# Tuning a minibinder against Csm2

The binder covered a helical surface of Csm2, a CRISPR system Cms protein from Gammaproteobacteria, where exposed tyrosine, methionine and alanine side chains lay among lysines and arginines.

Target sequence: MNYSGSNRRSGRHEDAPQIDVSLIDFSAKDSRLFDEVANQSAQVISEPQLKDANKSTQLRGFYNEVVIWDQKIRQNPEKYTEYLPLVKMLNAKVAYARGRKLVDDNFLTLIRHCISQLDDNDKQSLYTFKLFLEAVMGFHKMYAKK

Starting minibinder, 77 residues: QRLTPEEYLARISPADAETLKRLVREGNTDGFFEYLGTVMQRINDAAGVSDDDAEAFFSNKEEYNLFIYRLRARLAQ

Modelled complex:
Amino acid sequence: MNYSGSNRRSGRHEDAPQIDVSLIDFSAKDSRLFDEVANQSAQVISEPQLKDANKSTQLRGFYNEVVIWDQKIRQNPEKYTEYLPLVKMLNAKVAYARGRKLVDDNFLTLIRHCISQLDDNDKQSLYTFKLFLEAVMGFHKMYAKK
Amino acid sequence: QRLTPEEYLARISPADAETLKRLVREGNTDGFFEYLGTVMQRINDAAGVSDDDAEAFFSNKEEYNLFIYRLRARLAQ
Repeated sequence: MNYSGSNRRSGRHEDAPQIDVSLIDFSAKDSRLFDEVANQSAQVISEPQLKDANKSTQLRGFYNEVVIWDQKIRQNPEKYTEYLPLVKMLNAKVAYARGRKLVDDNFLTLIRHCISQLDDNDKQSLYTFKLFLEAVMGFHKMYAKK
Repeated sequence: QRLTPEEYLARISPADAETLKRLVREGNTDGFFEYLGTVMQRINDAAGVSDDDAEAFFSNKEEYNLFIYRLRARLAQ
């Protein structure tokens, strides 16, 4: 009965970009990570697939946790391998947020990929994660609607 | 109000516990925490726990660490 495709006029395929995590490599020591790559990630996150998802408060919550873990590991570097499984608990937090529709699949894919880049043998990878999220947050402010 | 570690542990279904145990056996830490997040979301939804209370639980490192420690101990059996 209802047609004019009003339910299908979302333009969903064109209005819902997909996150590309292929250039997010915390081992590569590539300065583009904190510029071009972070910028592209922020652009995608700022165009959520779900209404009201990916707000800056969500991104800041994850960033703040990474900052806390970076500080703890700086204070106790010998405990990195002991603490790293606890950092990976962020995967639970982001999956929870997705189930509540607070974040979308792009946000979940981004965070899960970043955590997968944490190297058991290189605590610098956690510091890189912190800097990457900091850059994403900076660019996200540019794209988030006021 | 938010659930305690003991309340979460009591509400994990046998089927979910078996999935979590398998992920531990496989050494799939990222998958373990991702699946656990979905389990906690379902438990909180069923219990009427608000998003703010859920966030408070994730942010309380002592409480969350205690929960994970006890969960891993149960799954090792």

Every structure was computed and every outcome came from comparing predicted interfaces, not from measurement. Each round made substitutions in the binder, starting from the best design so far, and was judged against that design.

## The aromatic contacts and their neighbours

In round 1, the variant with leucine in place of Phe58 was predicted to bind far worse. From binder helix 4, the ring had rested against the target's Ala92, Lys93 and Tyr96. The variant could not be placed reliably, suggesting that this design depended on the ring's broad surface.

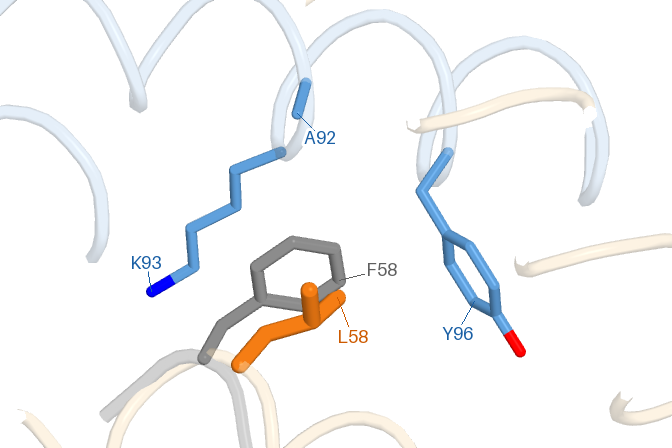
Leucine (orange) in place of Phe58 (gray), with target Ala92, Lys93 and Tyr96 (blue). In every panel, a dashed line is a polar contact in that particular model; some don't hold up in repeat predictions, and the text doesn't count them.

Round 2, with arginine in place of Lys61, gave a predicted loss in affinity. This helix 5 lysine had paired with the target's Glu65 and leaned on its Trp69. No dependable complex emerged. Since arginine kept the charge, its bulkier tip may have fitted poorly.

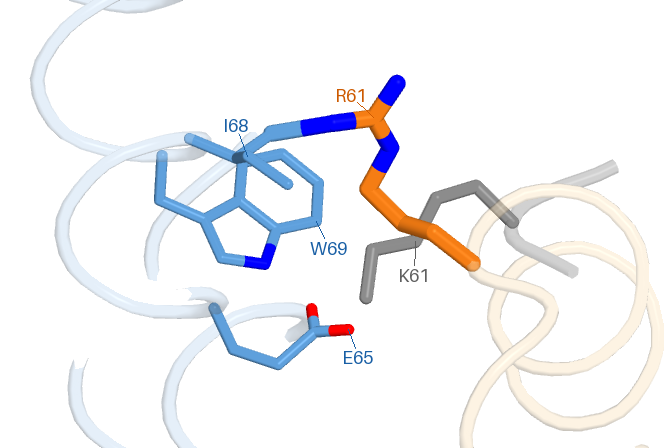
Arginine in place of Lys61, with target Glu65, Ile68 and Trp69.

In round 3, glycine in place of Asn44, glutamate in place of Asp45 and glutamine in place of Ile68 were likely a wash for predicted binding. Position 44 lost its hydrogen bond to target Tyr96 and position 45 its salt bridge to target Arg100, while Gln68 still met target Met89. The contacts did not explain why these losses cost so little. The starting design stayed.

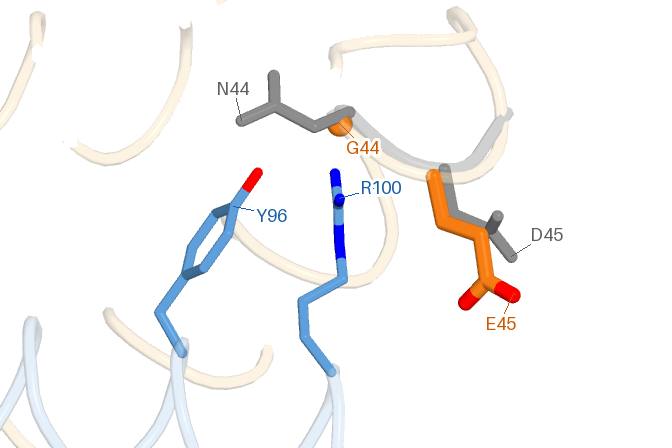
Glycine in place of Asn44 and glutamate in place of Asp45, with target Tyr96 and Arg100.

## Along the target's Lys93, Tyr96 and Arg100

My read on round 4, methionine in place of Glu55, was a probable loss in computed affinity. The glutamate had formed a salt bridge with target Lys93, which neutral methionine could not supply, and the variant's placement was uncertain.

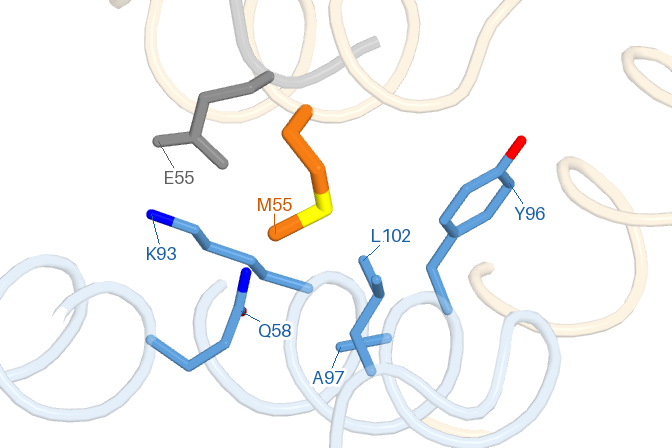
Methionine in place of Glu55, with target Gln58, Lys93 and Tyr96.

The round 5 variant, with tryptophan in place of Glu34, asparagine in place of Ala54 and leucine in place of Phe58, was predicted to bind far worse. Glu34 had paired with target Arg112, and the other two had touched target Tyr96. No convincing complex formed, though the leucine alone had already been enough for that.

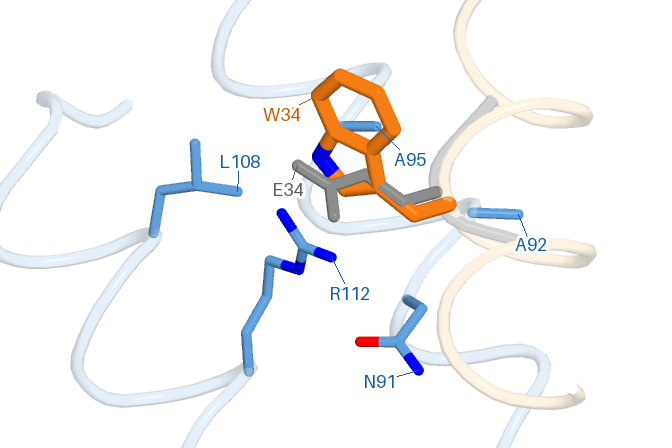
Tryptophan in place of Glu34, with target Ala95, Leu108 and Arg112.

Round 6, with glutamate in place of Gln41 and asparagine in place of Ser59, gave a large predicted gain in affinity. On helix 3, Glu41 kept glutamine's packing against the target's Tyr96, Gly99 and Arg100 and added a salt bridge to that arginine. Asn59 only grazed the target's Glu65 and Lys93, and binder Glu55 lost its bridge to that lysine. Adding charge without changing shape plausibly helped, although neither substitution was tested alone. Both were carried forward.

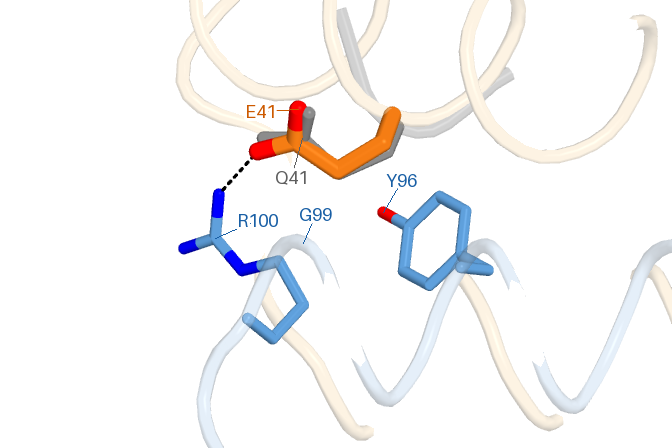
Glutamate in place of Gln41, with target Tyr96, Gly99 and Arg100.

In round 7, methionine in place of Glu55 was likely a large setback for predicted binding. Glu55 had no stable target contact in this design, whereas methionine reached target Tyr96. The binder's Asp51 and Asn59 also gained contacts, with target Leu102 and Lys93 respectively. These additions left the loss unexplained.

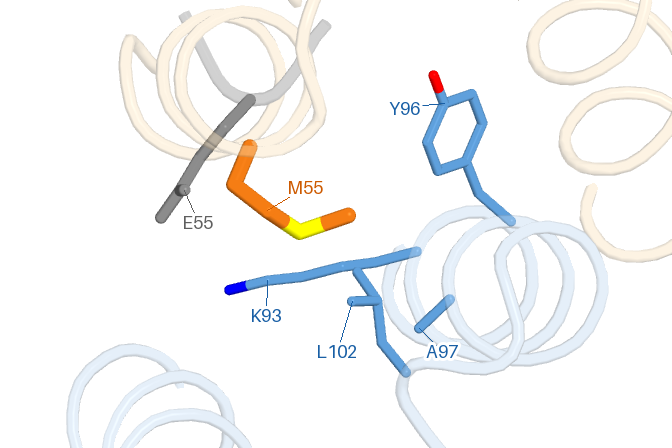
Methionine in place of Glu55, with target Lys93, Tyr96, Ala97 and Leu102.

I read round 8, serine in place of Asp45 and leucine in place of Phe58, as probably a large loss in modelled affinity. An acid paired with target Arg100 went along with the ring beside target Tyr96, and the binder found no reliable position. The two effects could not be separated.

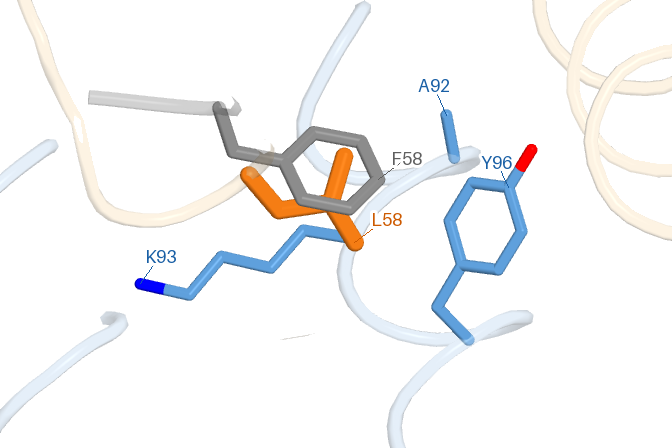
Leucine in place of Phe58, with target Ala92, Lys93 and Tyr96.

The round 9 variant, with lysine in place of Glu41 and valine in place of Phe58, was expected to bind far worse. Its docking was unresolved. Lysine may have been repelled by target Arg100, the glutamate's former partner, and valine was probably too short to cover the ring's footprint.

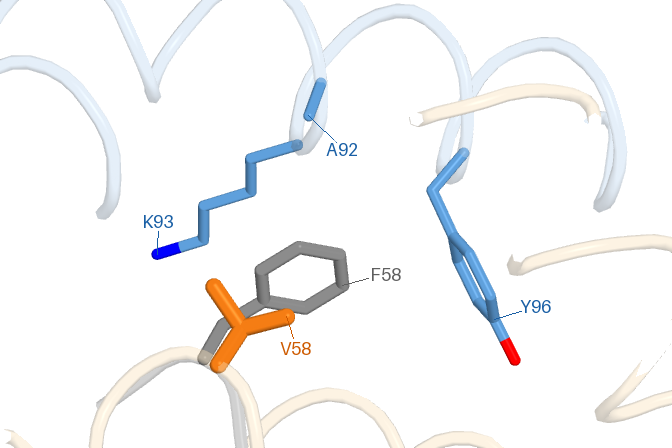
Valine in place of Phe58, overlaid on the earlier design's pose, with target Ala92, Lys93 and Tyr96.

Round 10, with methionine in place of Glu41, leucine in place of Phe58 and valine in place of Ile68, brought a large computed loss in affinity. Met41 preserved the packing but not the salt bridge to target Arg100, Leu58 fell short of target Ala92, and Val68 still met target Met89. Binder Asn44 also stopped packing against target Tyr96. Lost charge and looser packing may both have contributed.

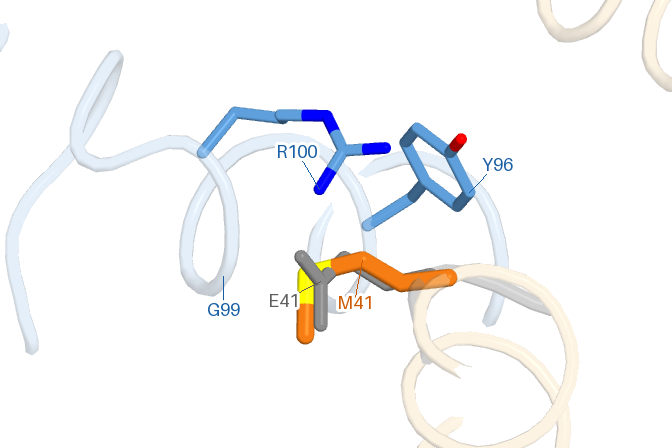
Methionine in place of Glu41, with target Tyr96, Gly99 and Arg100.

## Around the target's Met89

In round 11, leucine in place of Phe33 and valine in place of Thr38 were likely a major setback for predicted binding. Phe33 had spanned the target's Lys88, Met89 and Asn91, with a backbone hydrogen bond to its Ala92, while Thr38 merely brushed target Ala95. The variant had no trustworthy placement. Losing the ring seemed the likelier cause, but was not isolated.

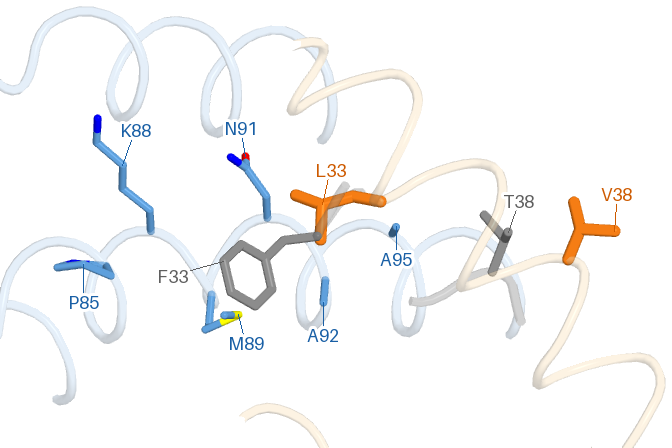
Leucine in place of Phe33 and valine in place of Thr38, with target Lys88, Met89, Asn91, Ala92 and Ala95.

My read on round 12, methionine in place of Tyr64, was a probable gain in predicted affinity. Both side chains lay against target Met89, and binder Thr29 eased away from target Lys88. No new contact explained the gain, though flexible, nonpolar methionine may have fitted its partner more comfortably. This became the best design so far.

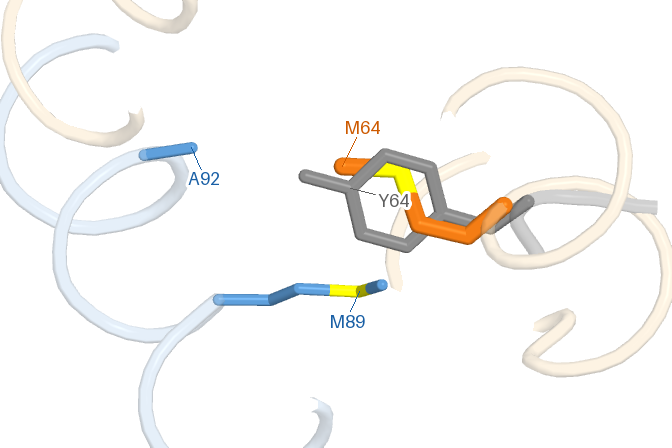
Methionine in place of Tyr64, with target Met89 and Ala92.

## The binder's acidic side chains

The round 13 variant, with tryptophan in place of Glu34, glutamate in place of Asp51 and threonine in place of Ile68, was predicted to bind far worse. Trp34 lay across the target's Ala95, Leu108 and Arg112 but gave up the salt bridge to that arginine. Positions 51 and 68 kept their partners, while binder Lys61 lost its bridge to target Glu65. Extra packing apparently did not repay the missing charge pairs.

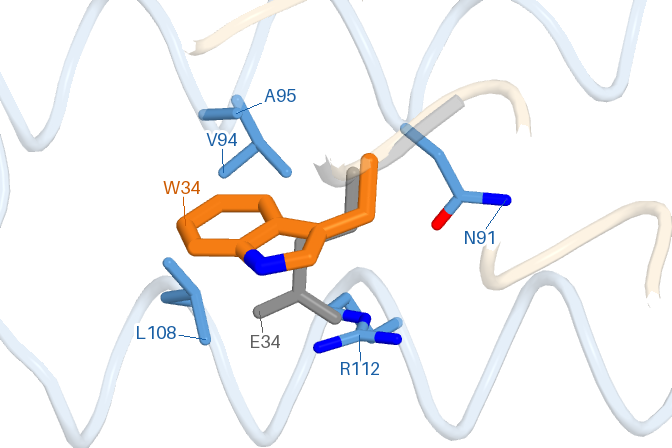
Tryptophan in place of Glu34, with target Ala95, Leu108 and Arg112.

Round 14, with glutamate in place of Asp51, lysine in place of Glu55 and valine in place of Phe58, gave a steep predicted loss in affinity. In the best design so far, Asp51 paired with target Arg100, and Glu55 again with target Lys93. No credible complex emerged, perhaps because a charge was reversed just as the neighbouring ring was removed.

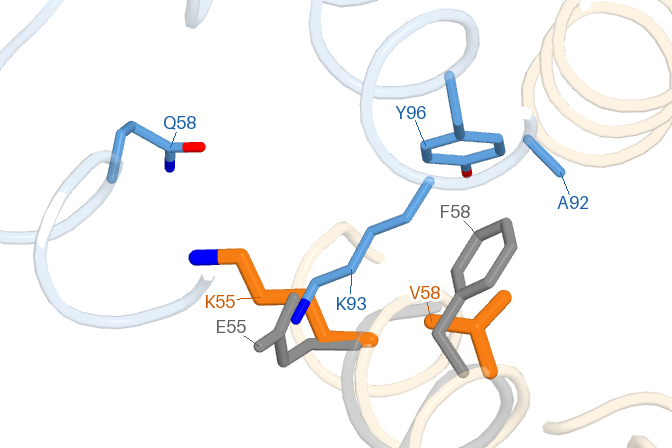
Valine in place of Phe58 and lysine in place of Glu55, overlaid on the earlier design's pose, with target Ala92, Lys93 and Tyr96.

In round 15, asparagine in place of Asp30, histidine in place of Glu34 and leucine in place of Glu55 were likely a large setback for modelled binding. Their respective salt bridges to the target's Lys88, Arg112 and Lys93 vanished, and binder Met40 left target Tyr96. Asn30 kept a hydrogen bond to target Asn91 and His34 added packing, but neutral contacts seemed poor substitutes on this basic surface.

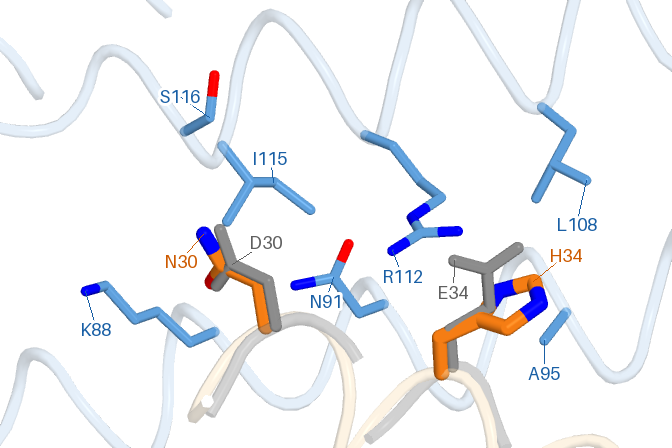
Histidine in place of Glu34 and asparagine in place of Asp30, with target Lys88, Asn91 and Arg112.

## The centre of the interface and its outskirts

I read round 16, leucine in place of Phe58, as probably a large loss in computed affinity. Leucine touched the same target residues as the ring, but the binder shifted. It gained contacts with the target's Pro85, Met89 and Ser116, while Glu34 lost its bridge to target Arg112, and Met40 and Glu41 lost packing against target Tyr96 and Arg100. A local substitution had rearranged distant contacts.

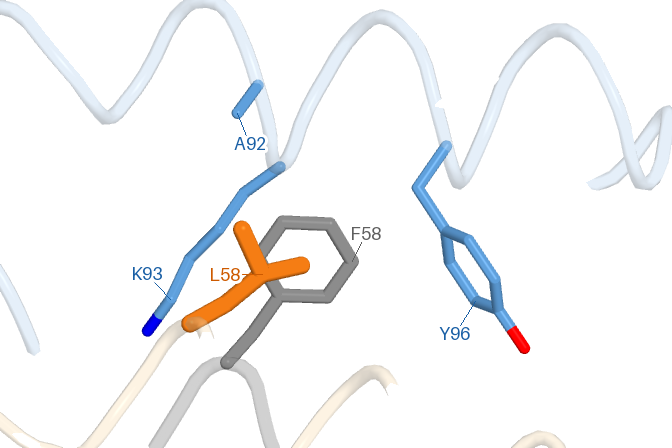
Leucine in place of Phe58, with target Ala92, Lys93 and Tyr96.

The round 17 variant, with glutamate in place of Thr19, was predicted to bind about as well. Neither side chain, on helix 2, made lasting contact with the target, so the added charge presumably had no partner. It was not kept.

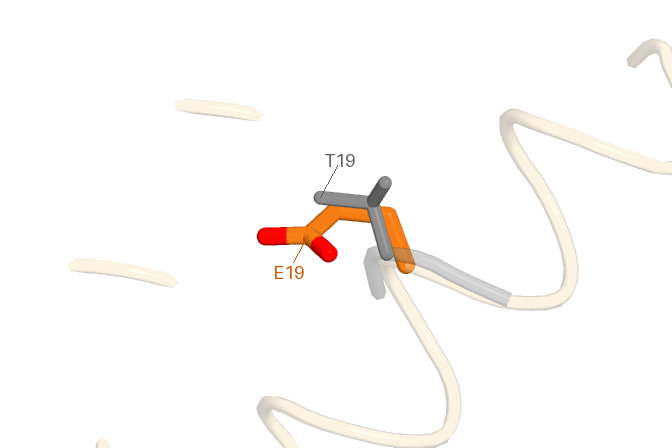
Glutamate in place of Thr19, with no target residue near enough to draw.

Round 18, with isoleucine in place of Thr29, leucine in place of Phe58 and valine in place of Asn65, gave a predicted gain in affinity. Like their predecessors, Ile29 only skimmed target Lys88, and Val65 target Leu86 and Met89. Leu58 packed against target Tyr96 alone. Binder Asp30 reached target Arg112 and Asn59 hydrogen-bonded to target Lys93, while binder Ile68 left target Met89. Since leucine alone had been harmful, one or both nonpolar companions probably changed how it was accommodated. All three were kept.

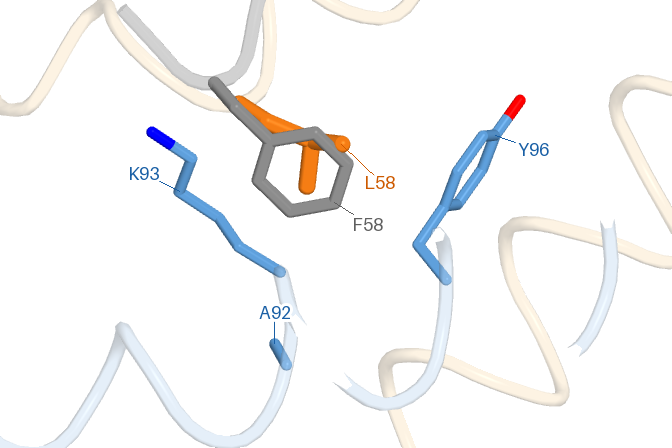
Leucine in place of Phe58, with target Ala92, Lys93 and Tyr96.

## The whole interface

The round 18 design was the best overall and was predicted to bind far better than the start. It carried Ile29, Glu41, Leu58, Asn59, Met64 and Val65.

Final sequence: QRLTPEEYLARISPADAETLKRLVREGNIDGFFEYLGTVMERINDAAGVSDDDAEAFLNNKEEMVLFIYRLRARLAQ

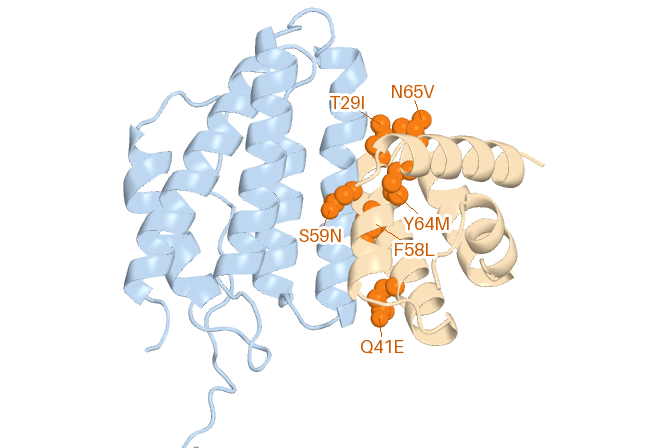
The final complex, with the target pale blue, the binder pale orange and side chains that differ from the start as orange spheres.

The predictions favored acids facing the target's basic residues: binder Asp30 against Lys88, Glu34 against Arg112, and Glu41, Asp45 and Asp51 around Arg100, although the bridge from position 45 appeared dispensable. Glutamate was preferred at 55 even without a stable contact, and lysine over arginine at 61, beside target Glu65 and Trp69.

They also favored nonpolar cover for target Met89, from binder Phe33 and Met64, and for target Tyr96, from binder Met40, Ala54 and position 58. Phenylalanine was the safer choice at 58, with leucine succeeding only alongside Ile29 and Val65. Otherwise, the predictions argued against shrinking the rings at 33 and 58, and against neutralizing or reversing the interface acids, even in exchange for more packing.